The target was HupD, a hydrogenase-related protein from bacteria.

Target sequence: MITVLGIGNILLSDEGLGVRTVEELQRRYEFPENVKVLDGGTLGIDLLYHIEGTEKLLIIDAVLGGKKPGTFYKIKNENVKKYFKSKVSMHELGIQEVLALLEVLEKPIKEIVVLGLEPKSLEVSTELTPEIQEKIPLLVEEALSQLKEWGVEVKEKSHEQC

Starting binder sequence: SEEEEEEEERENNKQMEFLARVFEKLMDKLAQTKNKKKRRRLLSLALIILRRMLRMVAEKKVDPRHRIIVYEYAQQYIKALQ

All structures and changes in binding described here were predicted by computation, not measured.

## Variant 1: position 54

What glutamine in place of Leu54 did to predicted binding was strengthen it. This position, on the binder's second helix, made no steady contact with the target before or after, so the contacts do not explain the gain. The variant became the running best.

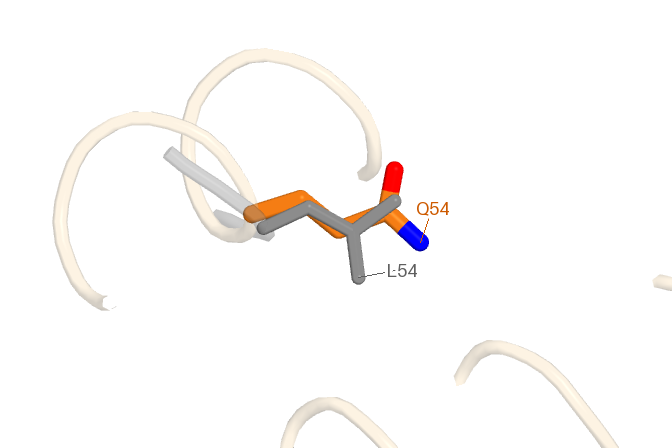
Glutamine in place of binder Leu54, with the old side chain gray and the new one orange; target residues, blue in these close-ups, are too distant to appear here. Here and below, any dashes link polar atoms that lie close in one sampled model; the text follows the consensus of the predictions, so the two can differ.

## Variant 2: position 29

Isoleucine in place of Lys29 rendered the binder neither more nor less potent in the prediction. The lysine, on the first helix, had packed against the target's Val104 and formed a salt bridge with its Glu106. Isoleucine kept the packing but could not pair with a charge, which suggests that the salt bridge contributed little. The running best kept Lys29.

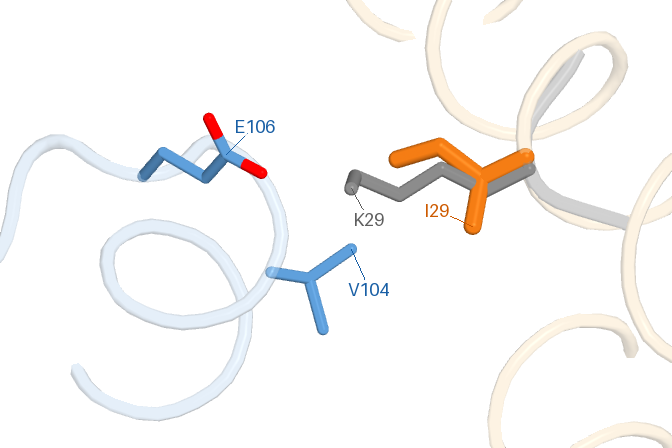
Isoleucine in place of binder Lys29, with the target's Val104 and Glu106.

## Variant 3: position 18

When aspartate was introduced in place of Phe18, predicted binding weakened sharply. The phenylalanine, on the first helix, had rested against the target's Leu48, Tyr49 and Glu52. With aspartate, the binder could not be placed reliably, so there were no new contacts to read. A short, negatively charged side chain probably covered this largely nonpolar surface poorly, and it may also have repelled Glu52. The substitution was dropped.

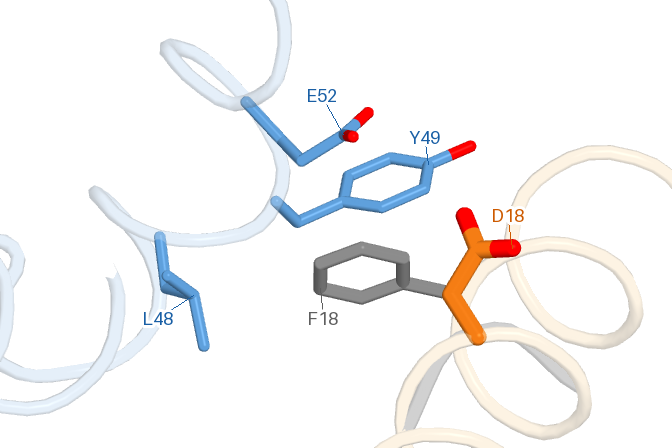
Aspartate in place of binder Phe18, overlaid on the earlier design's pose, with the target's Leu48, Tyr49 and Glu52.

## Variant 4: position 19

Here phenylalanine in place of Leu19 raised predicted binding. The leucine had made no steady contact from its spot on the first helix, whereas the larger ring brushed the target's Ile45, Asp46, Leu48 and Tyr49. These contacts were light, but the ring plausibly filled spare room beside a mostly hydrophobic patch. This variant became the running best.

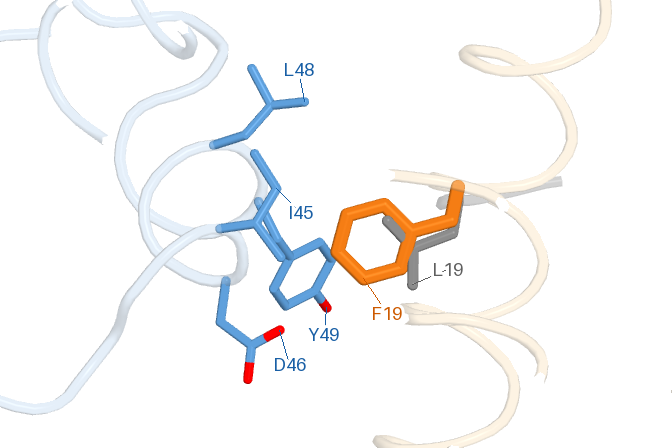
Phenylalanine in place of binder Leu19, with the target's Ile45, Asp46, Leu48 and Tyr49.

## Variant 5: positions 22 and 48

What leucine in place of Val22 and valine in place of Ile48 did together was greatly weaken predicted binding. On the first helix, Val22 had packed against the target's Leu48 and Leu105, and leucine reached Leu101 as well. On the second helix, Ile48 had touched the target's Ile45, while valine touched both Ile45 and Leu93.

The added contacts do not account for the loss. Leucine may have crowded a snug site, or valine may have filled its own site less well, but neither was tested alone. Both were discarded.

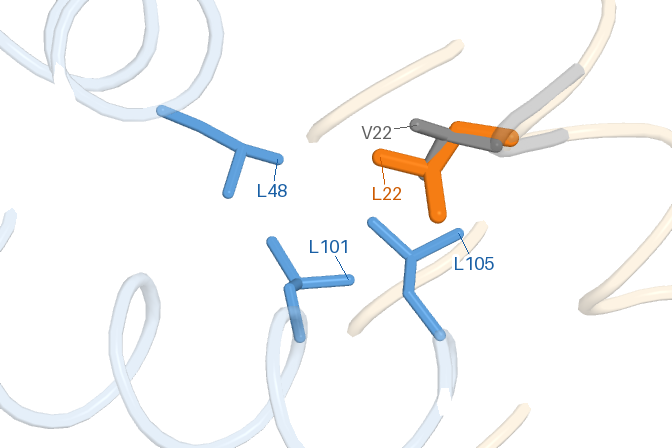
Leucine in place of binder Val22, with the target's Leu48, Leu101 and Leu105.

## Variant 6: positions 42 and 45

Serine in place of Leu42, with glutamine in place of Leu45, left the binder's predicted potency about the same. Both positions lay on the second helix. Leu42 had only grazed the target's Val104, and serine made no steady contact. Leu45 had packed against the target's Glu97 and Leu101; glutamine stayed against Leu101 and formed a hydrogen bond to Glu97, as its amide is well suited to do.

Elsewhere, the binder's Phe19 settled against the target's Ile45, while its Lys29 lost touch with Val104 and Glu106. Gains and losses may have cancelled, and the running best was unchanged.

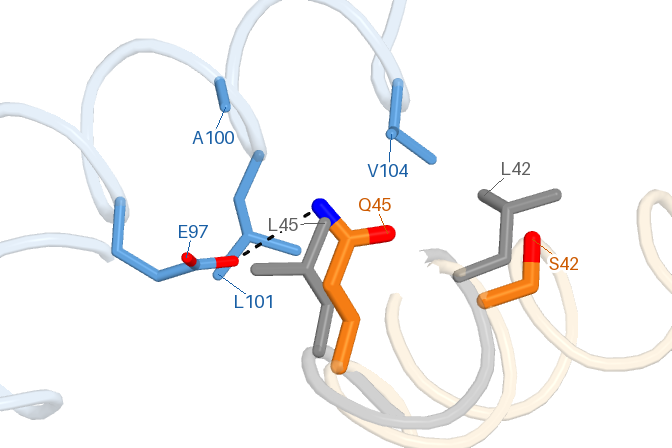
Glutamine in place of binder Leu45 and serine in place of Leu42, with the target's Glu97, Ala100, Leu101 and Val104.

## Variant 7: position 19

With arginine introduced in place of Phe19, binding was predicted to become much weaker. Arginine formed a salt bridge with the target's Asp46, but the ring's light contacts with Ile45, Leu48 and Tyr49 disappeared, as did the hydrogen bond from the binder's Gln15 to Asp46. The new charge pair was apparently poor compensation for putting a charged group beside a hydrophobic patch. Phe19 stayed.

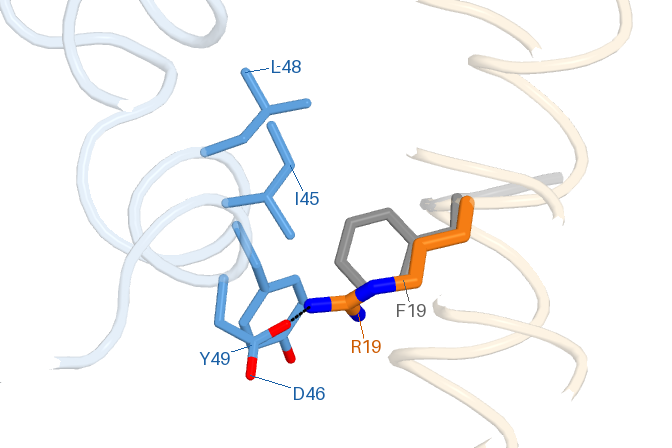
Arginine in place of binder Phe19, with the target's Ile45, Asp46, Leu48 and Tyr49.

## Variant 8: positions 3 and 72

Here threonine in place of Glu3 and aspartate in place of Glu72 kept predicted binding steady. These positions, on the binder's first and third helices, had no lasting contact with the target in either form, which fits the lack of effect. Neither substitution was carried forward.

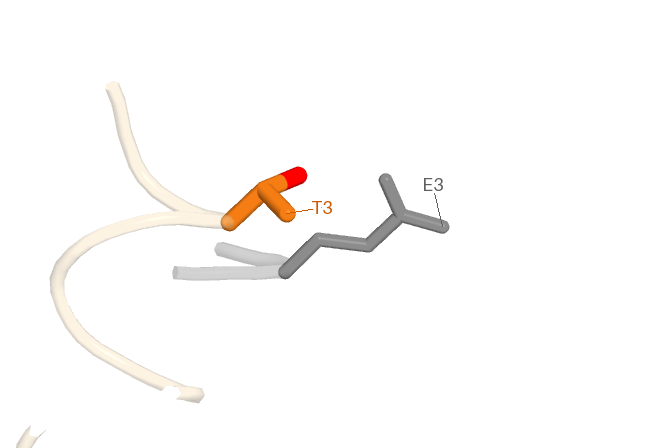
Threonine in place of binder Glu3, with no target residue near enough to be drawn.

## Variant 9: positions 18 and 21

What leucine in place of Phe18 and glutamate in place of Arg21 did to predicted binding was strengthen it. Leucine kept the ring's contacts with the target's Leu48, Tyr49 and Glu52 and added Leu105. Arg21 had made no steady contact, but glutamate also lay against Leu105, presumably through the nonpolar part of its side chain.

Contacts shifted along the binder's first helix as well. Lys14 took over from Glu11 in packing against the target's Tyr49, Phe19 packed against its Leu48, and Val22 traded Leu48 for Leu101. Lys29 lost its salt bridge to the target's Glu106. The helix may have seated better on the hydrophobic surface, although neither substitution can be credited separately. Both entered the running best.

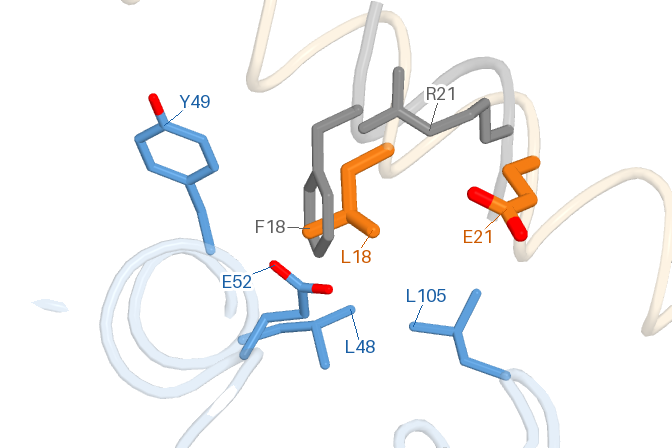
Leucine in place of binder Phe18 and glutamate in place of Arg21, with the target's Leu48, Tyr49, Glu52 and Leu105.

## Variant 10: position 48

Tyrosine in place of Ile48 rendered the binder less potent in the prediction. In the running best, this isoleucine packed against the target's Ile45 and Leu93. Tyrosine kept Leu93 but lost Ile45, suggesting that a long, flat ring fitted between them less well than a compact aliphatic side chain. It was not kept.

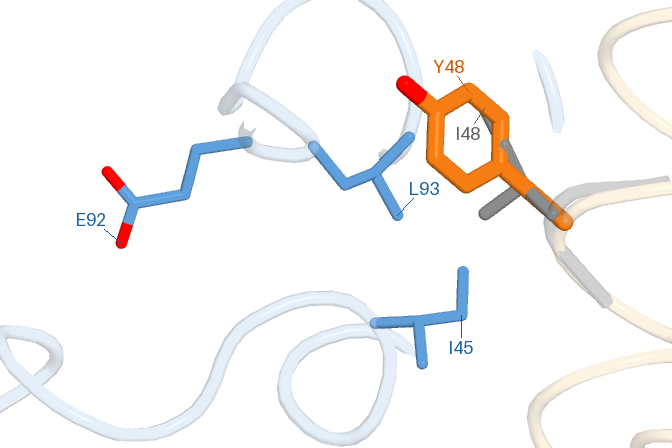
Tyrosine in place of binder Ile48, with the target's Ile45, Glu92 and Leu93.

## Variant 11: position 48

When leucine was introduced in place of Ile48, predicted binding stayed about the same. The packing against the target's Ile45 and Leu93 gave way to glancing contacts with Ile45 and Glu97. Since leucine matches isoleucine in size and hydrophobicity, those properties may have mattered more here than the exact contacts. The running best retained isoleucine.

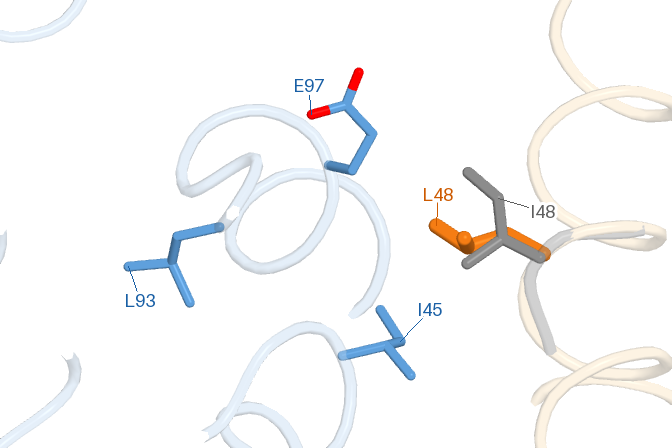
Leucine in place of binder Ile48, with the target's Ile45, Leu93 and Glu97.

## Variant 12: positions 1 and 48

Here glycine in place of Ser1, together with leucine in place of Ile48, held predicted binding steady. Position 1, in a loop at the binder's N-terminus, made no steady contact either way. The leucine again sat more loosely than isoleucine, this time skimming the target's Leu93 and Glu97. The result agreed with that for leucine alone, and neither substitution was adopted.

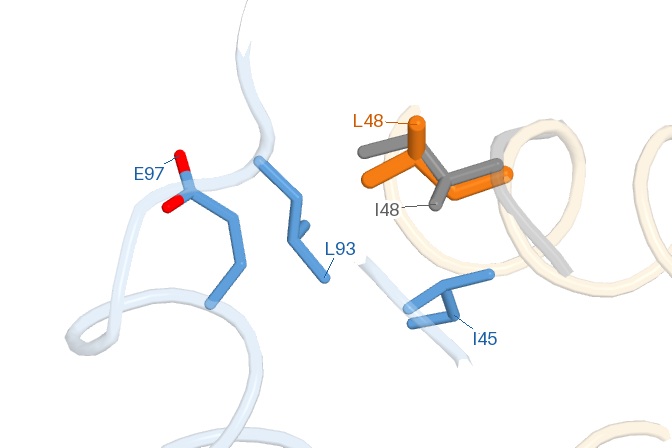
Leucine in place of binder Ile48 in the variant with Gly1, with the target's Ile45, Leu93 and Glu97.

## Variant 13: positions 48 and 49

What aspartate in place of Ile48 and valine in place of Ile49 did to predicted binding was weaken it. Aspartate made only faint contact with the target's Ile45 and Leu93, where isoleucine had packed. Next along the second helix, valine preserved Ile49's contacts with the target's Ile45 and Leu101. A charge between hydrophobic residues seems the likelier cause, but the smaller valine could also have contributed. Both isoleucines stayed.

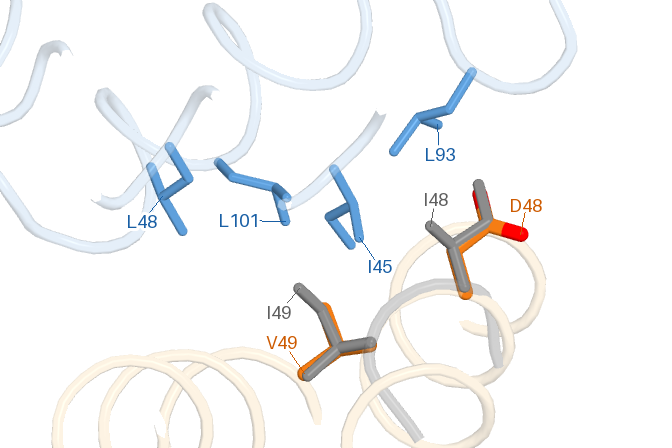
Valine in place of binder Ile49 and aspartate in place of Ile48, with the target's Ile45, Leu48, Leu93 and Leu101.

## Variant 14: positions 11 and 15

Valine in place of Glu11, with methionine in place of Gln15, rendered the binder neither more nor less potent in the prediction. On the first helix, Glu11 had hydrogen-bonded to the target's Tyr49, while Gln15 had hydrogen-bonded to Asp46 and rested on Tyr49. Both replacements packed against Tyr49, and methionine also lay against Asp46. Nonpolar contact apparently made up for the missing hydrogen bonds, or those bonds were worth little. The running best did not change.

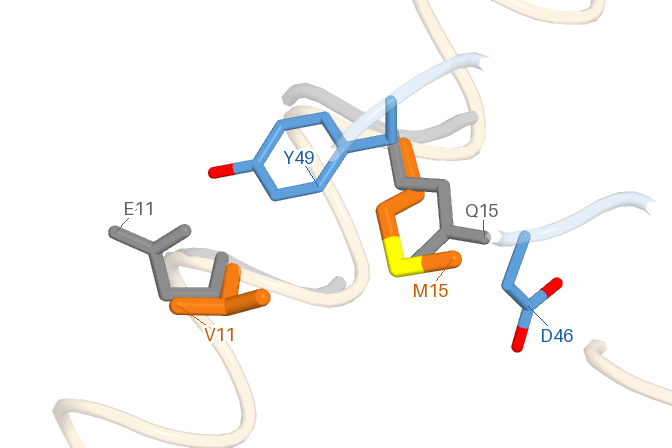
Methionine in place of binder Gln15 and valine in place of Glu11, with the target's Asp46 and Tyr49.

## Variant 15: position 49

Once phenylalanine was introduced in place of Ile49, predicted binding fell steeply. The ring kept isoleucine's contacts with the target's Ile45 and Leu101 and reached its Leu48 too. However, the binder's first helix lost ground: Gln15 no longer bonded to the target's Asp46, Leu18 left Leu105, and Phe19 left Leu48. The bulky ring probably competed with Phe19 for space and displaced that helix. The substitution was dropped.

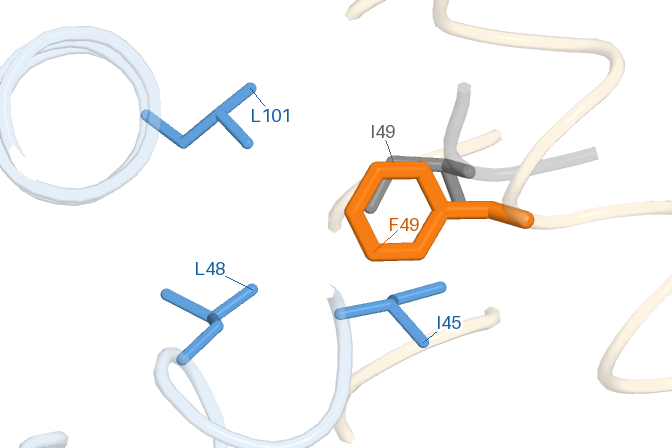
Phenylalanine in place of binder Ile49, with the target's Ile45, Leu48 and Leu101.

## The overall best and what the predictions favored

The best design was variant 9, which carried glutamine in place of Leu54, phenylalanine in place of Leu19, leucine in place of Phe18 and glutamate in place of Arg21. It was predicted to bind far better than the starting design, with a confidently modelled interface.

Final binder sequence: SEEEEEEEERENNKQMELFAEVFEKLMDKLAQTKNKKKRRRLLSLALIILRRMQRMVAEKKVDPRHRIIVYEYAQQYIKALQ

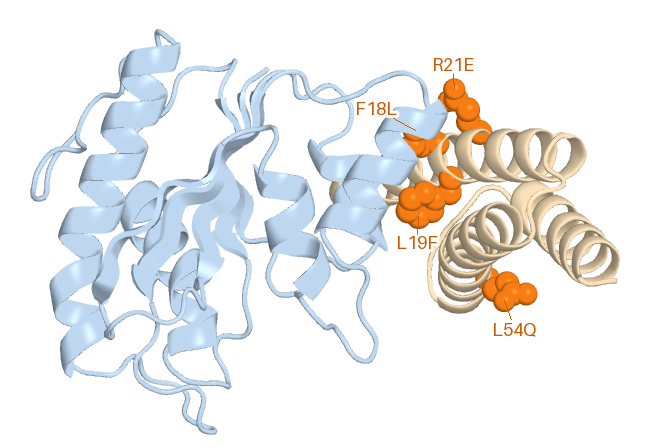
The final complex, with the target pale blue, the binder pale orange and the side chains that differ from the start shown as orange spheres.

The predictions favored close-fitting nonpolar cover over the target's Ile45, Leu48, Tyr49, Leu93, Leu101, Val104 and Leu105. The binder's first helix supplied it through Leu18, Phe19, Val22 and Leu26, flanked by Lys14, Glu21, Lys25 and Lys29. The second helix added Leu45, Ile48 and Ile49. Position 18 suited a hydrophobic residue, 19 an aromatic ring, 48 isoleucine or leucine, and 49 isoleucine over a bulkier ring.

Polar contacts looked more negotiable. The binder's hydrogen bonds from positions 11 and 15 could be exchanged together for packing, and glutamine was tolerated at 45 alongside serine at 42. Its Arg52 paired with the target's Asp46 but was never varied.

The predictions argued against aspartate at binder position 18, arginine at 19, tyrosine at 48 and phenylalanine at 49. They also disfavored leucine at 22 with valine at 48, and aspartate at 48 with valine at 49. Overall, they favored side chains sized to the available space, with charge kept out of the hydrophobic center.